# Shaping a helical binder for a Halomonas lysozyme inhibitor domain

The target is a C-type lysozyme inhibitor domain-containing protein from Halomonas. Its binding site is a face of beta strands bordered by loops, and the binder is a helical miniprotein of 80 residues.

Target sequence: MWLRTLLLLLITGWTTSAWADWRSADSHQALGDGATAQSSDSGGHTLALMCREGETTLTLSGYGAESRSDLNRPLDVLVDGIGYRLESHHSSSADIWIADAPRGLLTTLQGGKVAVVTPHQGDPARFSLQGASAPIDRVLAACRG

Starting binder: DLEDFVERFDRMDSPEERRRRAERLERAMESMSDERLMRYFRGFQGLAEGAERSGDPERAEIFSELSMAALALFVRNELN

Folding the sequences together gives this model.
């Protein structure tokens, strides 16, 4: 039974979810040769990284607000003091920010402890980067092919 | 619809059949509207989190994969 195993992992790891907050999917039929890595924070926000046509993409969702337009807006990512300002597209009907992410950002995420992601006119969301390295490796590997 | 899929998924007797159903839905997502894709993304994400809390790792894994597939398809459609 998985519950006892997961509880032991949670107890030893001090985490409120499975001891890795990051998940990955690869060899996904919808992505073709692509891969996705994602994590959620305690506030219900989701940060996802994926490979599409050789380009790395970042999405941020879970804000629920719809006062934002469908125009390009900045999205800020801060990883242990290293800052990135991404040009992002917001889909208000879908409640999601989409940005092309430089590969250097993905590499920085792999080595970091916390990412703080702030969309235009939204509250910052904090994501633990514990366990992020392997899922992000899958995204980077998919984008090199 | 999400609720119908989960009901049928839960009636399957084997892990292999549950995964085949998930794969069938994933293929069907290729033709879904952006609104349906985002409903599936958020819906399966919540269901996967619930499965983790209740100690069902197979369910959590499959629903997380479906959630990520829906998101990836939505992004592909938005950036085409």
């Amino acid at each position: 039974m998985w519950l006892r195993t997961l509880l032991l992992l949670l107890i030893t790891g001090w985490t409120t979810s499975a001891w890795a907050d990051w998940r990955s999917a690869d060899s996904h039929q919808a992505l073709g040769d692509g891969a996705t890595a994602q994590s959620s924070d305690s506030g219900g926000h989701t940060l996802a990284l994926m490979c599409r046509e050789g380009e790395t993409t970042l999405t941020l969702s879970g804000y629920g607000a719809e006062s934002r337009s469908d125009l390009n807006r900045p999205l800020d990512v801060l990883v242990d003091g290293i800052g990135y300002r991404l040009e992002s597209h917001h889909s208000s009907s879908a409640d999601i920010w989409i940005a092309d992410a430089p590969r250097g950002l993905l590499t920085t995420l792999q080595g970091g402890k916390v990412a703080v992601v702030t969309p235009h006119q939204g509250d910052p969301a904090r994501f633990s980067l514990q366990g992020a390295s392997a899922p992000i490796d899958r995204v980077l590997a998919a984008c090199r092919g | 619809d999400l609720e119908d899929f989960v009901e049928r998924f839960d009636r399957m007797d084997s892990p292999e059949e549950r995964r085949r159903r998930a794969e069938r839905l994933e293929r069907a997502m290729e033709s879904m509207s952006d609104e349906r894709l985002m409903r599936y993304f958020r819906g399966f994400q919540g269901l996967a989190e619930g499965a983790e809390r209740s100690g069902d790792p197979e369910r959590a894994e499959i629903f997380s994969e479906l959630s990520m597939a829906a998101l990836a398809l939505f992004v592909r459609n938005e950036l085409n």

Every structure and every shift in binding described here is computed, not measured. Each candidate makes its changes to the binder that is the best design so far and is compared with it.

## Helices 3 and 4 along the target's strands

After S54M+G55I+A69M, does the binder hold the target more or less avidly?

Result: Apparently neither; predicted binding is about the same. Binder positions 54 and 55 make no lasting contact before or after. On helix 4, Ala69 rests against the target's His28, while Met69 lies against its Ser27 and Leu31 instead, seemingly an even trade. None of the changes is kept.

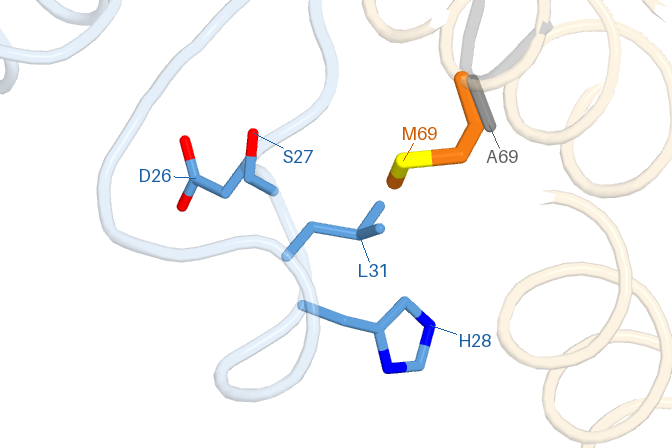
A69M beside target Asp26, Ser27, His28 and Leu31, with the old side chain gray, the new one orange and target residues blue. Each close-up shows one of several predicted models, with close polar atoms joined by dashes; the text follows the consensus of the predictions, so the two can differ.

What happens to affinity when A69P+E78R is introduced?

Result: Predicted affinity falls sharply, and the pair is dropped. The binder's Ala69 and Glu78 lie against the target's His28 and Ile98 respectively, but the candidate cannot be placed reliably. Proline may distort helix 4, or the charge reversal may be at fault.

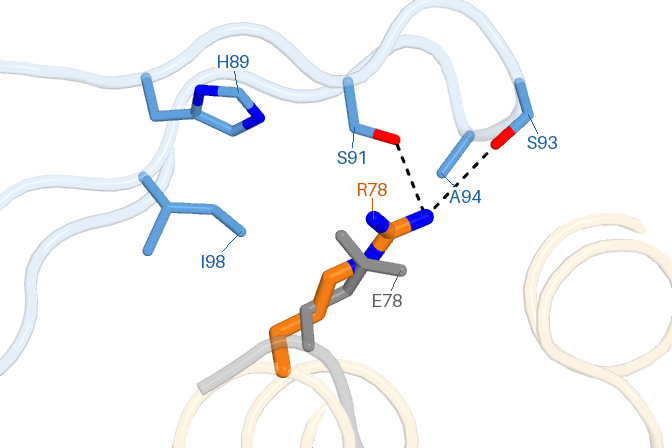
E78R with target His89, Ser91, Ser93, Ala94 and Ile98.

What would you expect from A48Q+P57E+E65A?

Result: Expect much stronger binding. Binder positions 48 and 57 start without stable contacts. Now Gln48 hydrogen-bonds to the target's Gln38, while Glu57 meets its Trp19 and forms a salt bridge with its Arg23. Position 65 only grazes the target either way. Pairing a carboxylate with that arginine plausibly helps, although no change is tested alone. All three are carried forward.

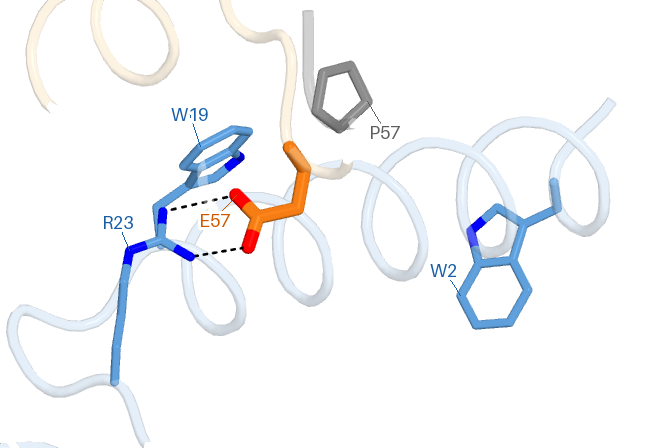
P57E with target Trp2, Trp19 and Arg23.

## The Gln29 loop and the face of the target's sheet

Relative to the best design so far, is E30R a tighter or a looser binder?

Result: Tighter, by prediction, and the change is kept. On helix 2, Glu30 touches the target's Gln29 and Ala30 and hydrogen-bonds to the Ala30 backbone. Arg30 still leans on Ala30 but bonds to the Gln29 backbone, perhaps because its long hydrogen-bond donor suits an exposed carbonyl. The binder's Met68 also gains contacts, though its Gln48 and Ser64 lose their bonds to target Gln38.

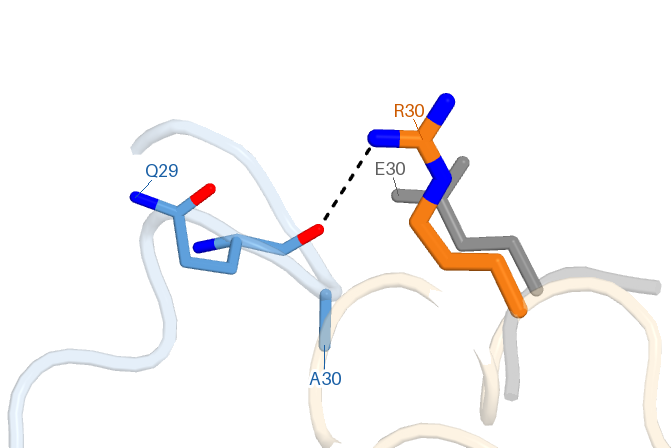
E30R with target Gln29 and Ala30.

With E57R+M68R, does the binder grip more or less avidly?

Result: Far less avidly, the prediction suggests, and no dependable complex emerges. The binder's Glu57 pairs with target Arg23, and its Met68 spreads across target Arg23 to Ala25 and Thr36 to Gln38. The changes would put like charges together and bury a charge in a snug patch. Either could explain the loss, and both are discarded.

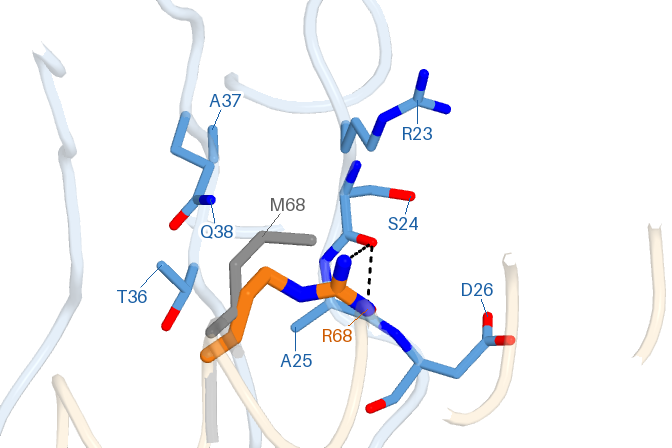
M68R with target Arg23, Ser24, Ala25, Asp26, Thr36, Ala37 and Gln38.

How does affinity respond to F74N?

Result: Computed affinity drops steeply, so Phe74 stays. This helix 4 ring presses on the target's Ala94 and Ile96, which the smaller, polar asparagine hardly reaches. The binder's Glu57 also loses its salt bridge. New polar contacts to target His89 and Asp95 evidently fail to compensate, suggesting that this spot needs hydrophobic bulk.

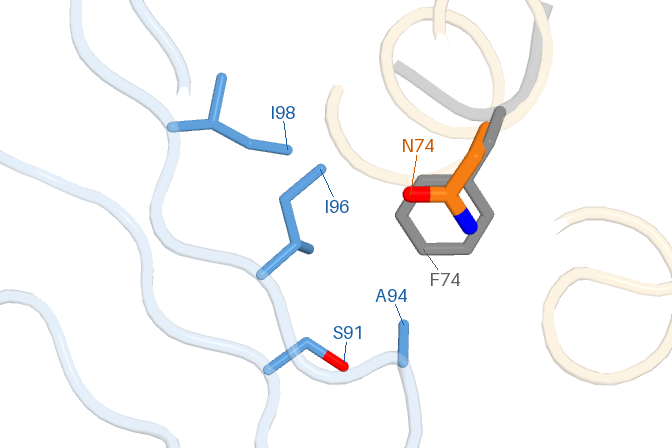
F74N with target Ser91, Ala94, Ile96 and Ile98.

What would you expect if Q45L were applied?

Result: Expect roughly unchanged binding. On helix 3, Gln45 hydrogen-bonds to the target's Thr46, whereas leucine simply nestles against it. Threonine offers both a hydroxyl and a methyl group, which may be why either partner serves. The best design so far keeps Gln45.

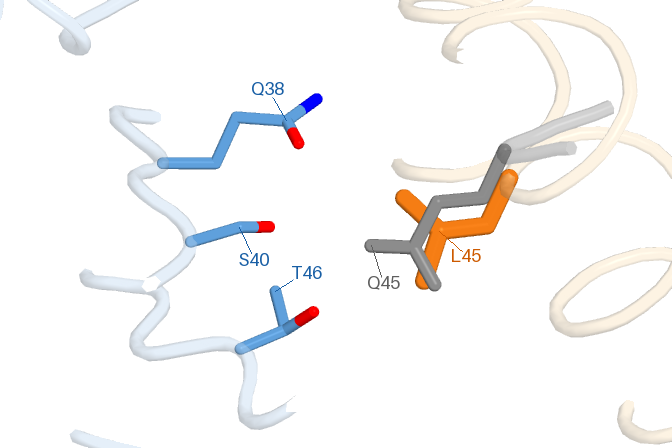
Q45L with target Gln38, Ser40 and Thr46.

## Around the target's Arg23 and Gln29

Is the R27T+E52L+E57D candidate tighter or looser?

Result: Much looser in the model, and it is set aside. The binder's Arg27 hydrogen-bonds to target Gln29, a contact that threonine loses. Its Glu52 and Glu57 both form salt bridges with target Arg23, but Leu52 only brushes that residue and Asp57 makes no lasting contact. Aspartate keeps the charge yet seems too short, though its share of the loss is unknown.

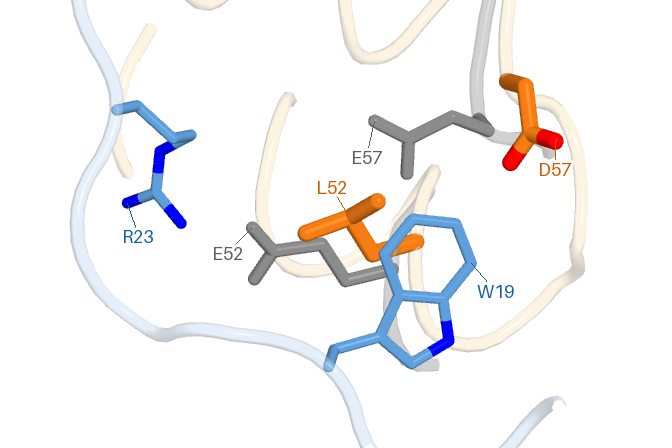
E52L and E57D with target Trp19 and Arg23.

After A60F, is binding more or less avid?

Result: Far less avid, according to the prediction, so Ala60 stays. This small helix 4 residue scarcely touches the target's Arg23. Phenylalanine lies against the arginine, but the salt bridge from the binder's Glu57 disappears. The ring probably crowds out a more valuable interaction.

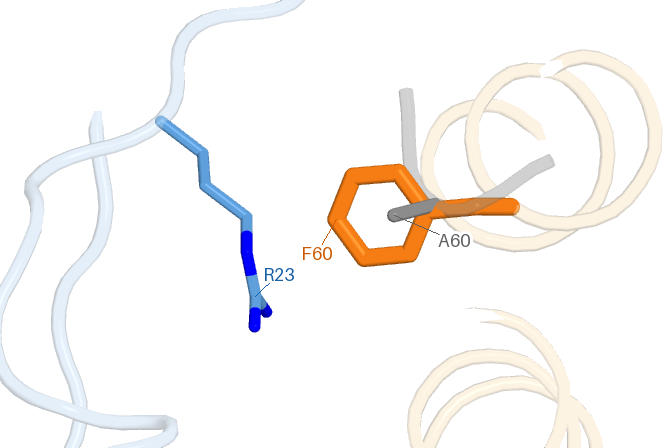
A60F with target Arg23.

What becomes of affinity with E23D+E26R+A60L?

Result: Predicted affinity plunges, with no trustworthy placement of the binder, and nothing is retained. The binder's Glu23 and Glu26 both rest on target Gln29; one is shortened and the other reversed in charge. Leucine at 60 might crowd target Arg23, as phenylalanine seems to, but the effects cannot be separated.

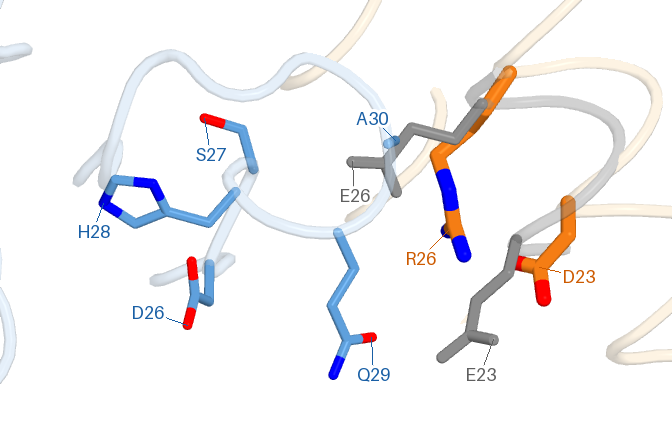
E26R and E23D with target Asp26, Ser27, His28, Gln29 and Ala30.

What should you expect of R27Q+A69K+F74Y?

Result: Expect much weaker binding. Before the changes, binder Arg27 bonds to target Gln29, Ala69 skims target Ser27 and Ala30, and Phe74 covers target Ala94 and Ile96. The candidate has no convincing bound arrangement, so contacts cannot identify the cause. A hydroxyl at a hydrophobic spot is one possibility, and a long, charged lysine in close quarters is another. All are dropped.

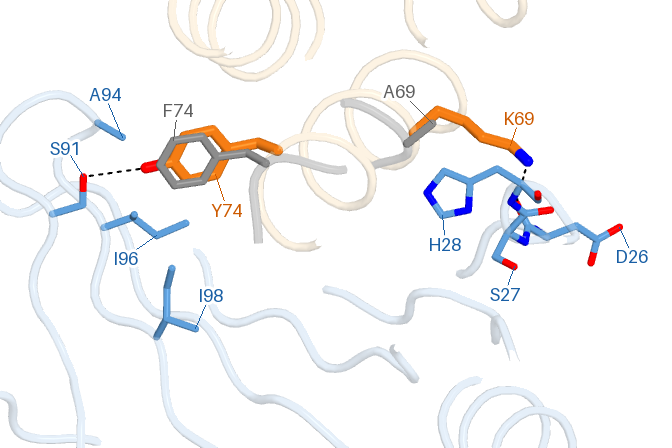
F74Y and A69K with target Asp26, Ser27, His28, Ser91, Ala94, Ile96 and Ile98.

## The target's Thr46, Arg52 and Ala94 loop

Against the best design so far, is Q45Y+R76A tighter or looser?

Result: Far looser, as computed, and neither change is kept. Binder Tyr45 trades the glutamine's bond to target Thr46 for contact with target Gln38 and hydrogen bonding to Ser40. Near the end of helix 4, Arg76 lies across the target's Leu31 and Arg52, which alanine can barely reach. That lost coverage may outweigh the new bonds, or the tyrosine may itself fit poorly.

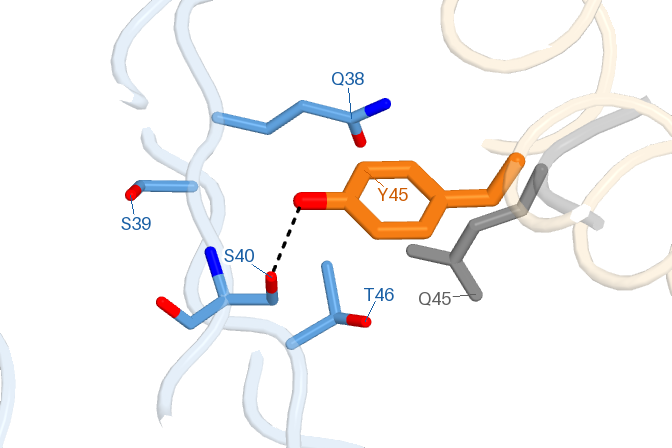
Q45Y with target Gln38, Ser39, Ser40 and Thr46.

Does Q45L+R76W make the binder more or less avid?

Result: More avid, the model indicates, and both changes go forward. Binder Leu45 again replaces a hydrogen bond to target Thr46 with packing. Trp76 lies on the target's Arg52 and Glu53, where Arg76 lies on its Leu31 and Arg52. Since Q45L alone is neutral, tryptophan is the likely source of the gain. It offers the target's arginine a broad aromatic face in place of a like charge.

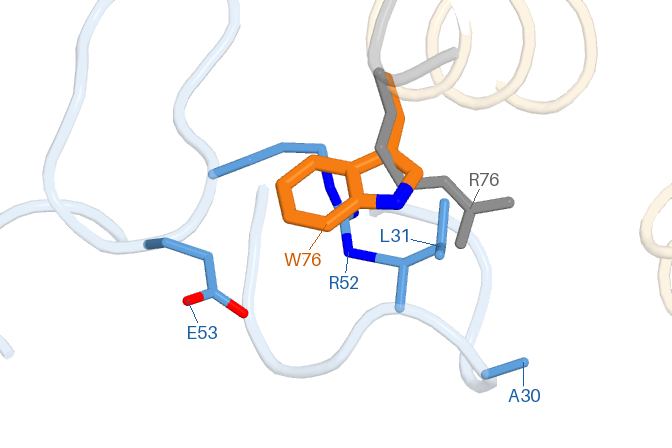
R76W with target Ala30, Leu31, Arg52 and Glu53.

What happens to affinity on introducing F41Y?

Result: Predicted affinity holds about steady, and Phe41 stays. This helix 3 ring sits against the target's Thr46, while tyrosine instead hydrogen-bonds to its Ser61. The new bond may merely repay the lost packing and the cost of taking a hydroxyl out of water.

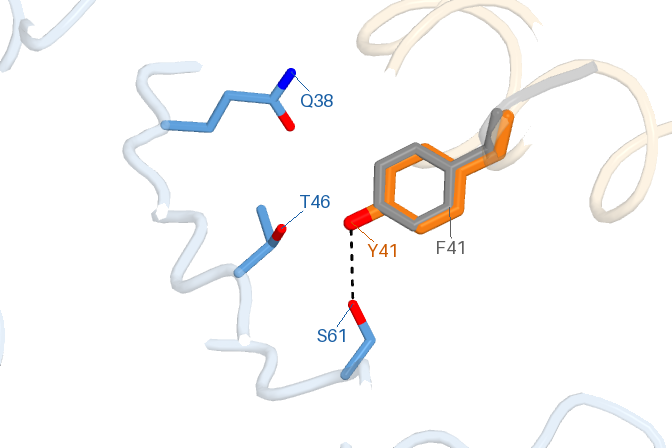
F41Y with target Gln38, Thr46 and Ser61.

What would you anticipate from M38F?

Result: Stronger binding is expected, and the change is adopted. On helix 3, Met38 touches only the target's Ala94, whereas phenylalanine extends over its Ala94, Asp95 and Ile96. The rigid ring probably covers this patch more fully, even though the binder's Arg42 loses its bond to the Ala94 backbone.

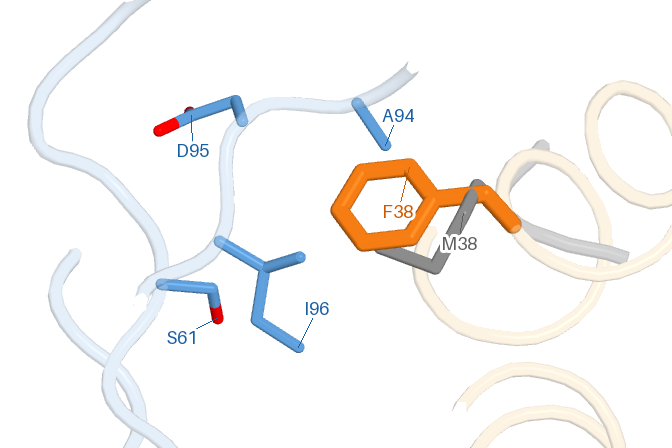
M38F with target Ser61, Ala94, Asp95 and Ile96.

Is the E78I candidate a tighter or a looser binder?

Result: Looser, in the prediction, so Glu78 remains. This helix 4 glutamate hydrogen-bonds to the target's Ser91 and rests against both Ser91 and Ile98. Isoleucine keeps only the Ile98 contact, which suggests that the position benefits from a polar tip as well as a nonpolar stem.

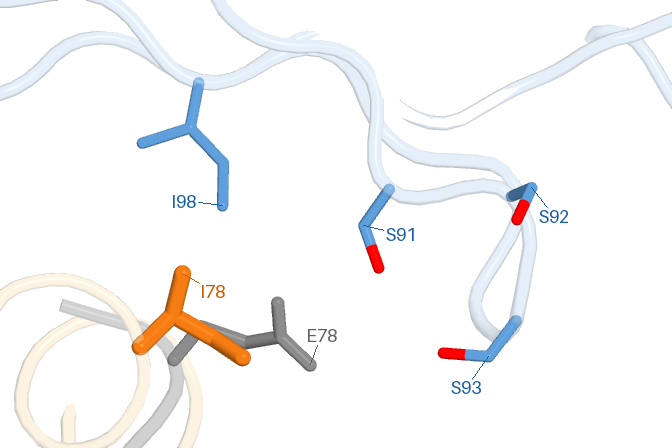
E78I with target Ser91, Ser92, Ser93 and Ile98.

## The whole interface

The best design overall carries E30R+M38F+Q45L+A48Q+P57E+E65A+R76W. It is predicted to bind far more strongly than the starting binder, with a confidently modelled interface.

Final binder: DLEDFVERFDRMDSPEERRRRAERLERAMRSMSDERLFRYFRGFLGLQEGAERSGDEERAEIFSALSMAALALFVWNELN

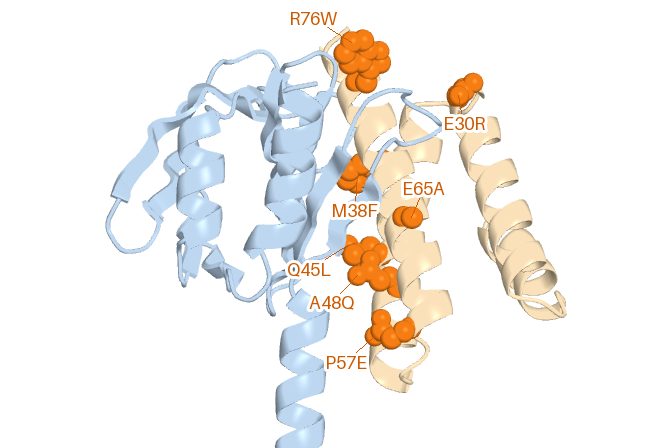
The final complex, with the target pale blue, the binder pale orange and the side chains that differ from the start as orange spheres.

The predictions favor a hydrophobic center. Binder Met68 spans the target's strands, while Leu71 and Val75 cover target Met50, although those two are never varied. Aromatic rings suit binder positions 38 and 74, over target Ala94 and Ile96, and position 76, against target Arg52. Near target Thr46 there is latitude, with glutamine or leucine tolerated at binder position 45 and phenylalanine or tyrosine at 41.

Around that center, the predictions favor polar side chains with enough reach: glutamates at binder positions 52 and 57 for target Arg23, arginine at 30 for the backbone of target Gln29, and glutamate at 78 for target Ser91. They argue against a bulky residue at binder position 60, a small polar one at 74 and a purely nonpolar one at 78. Less certainly, because these come only in combinations, they also discourage proline at 69, positive charge at 57 or 68, and shortening the side chains that reach the target's Arg23 and Arg52.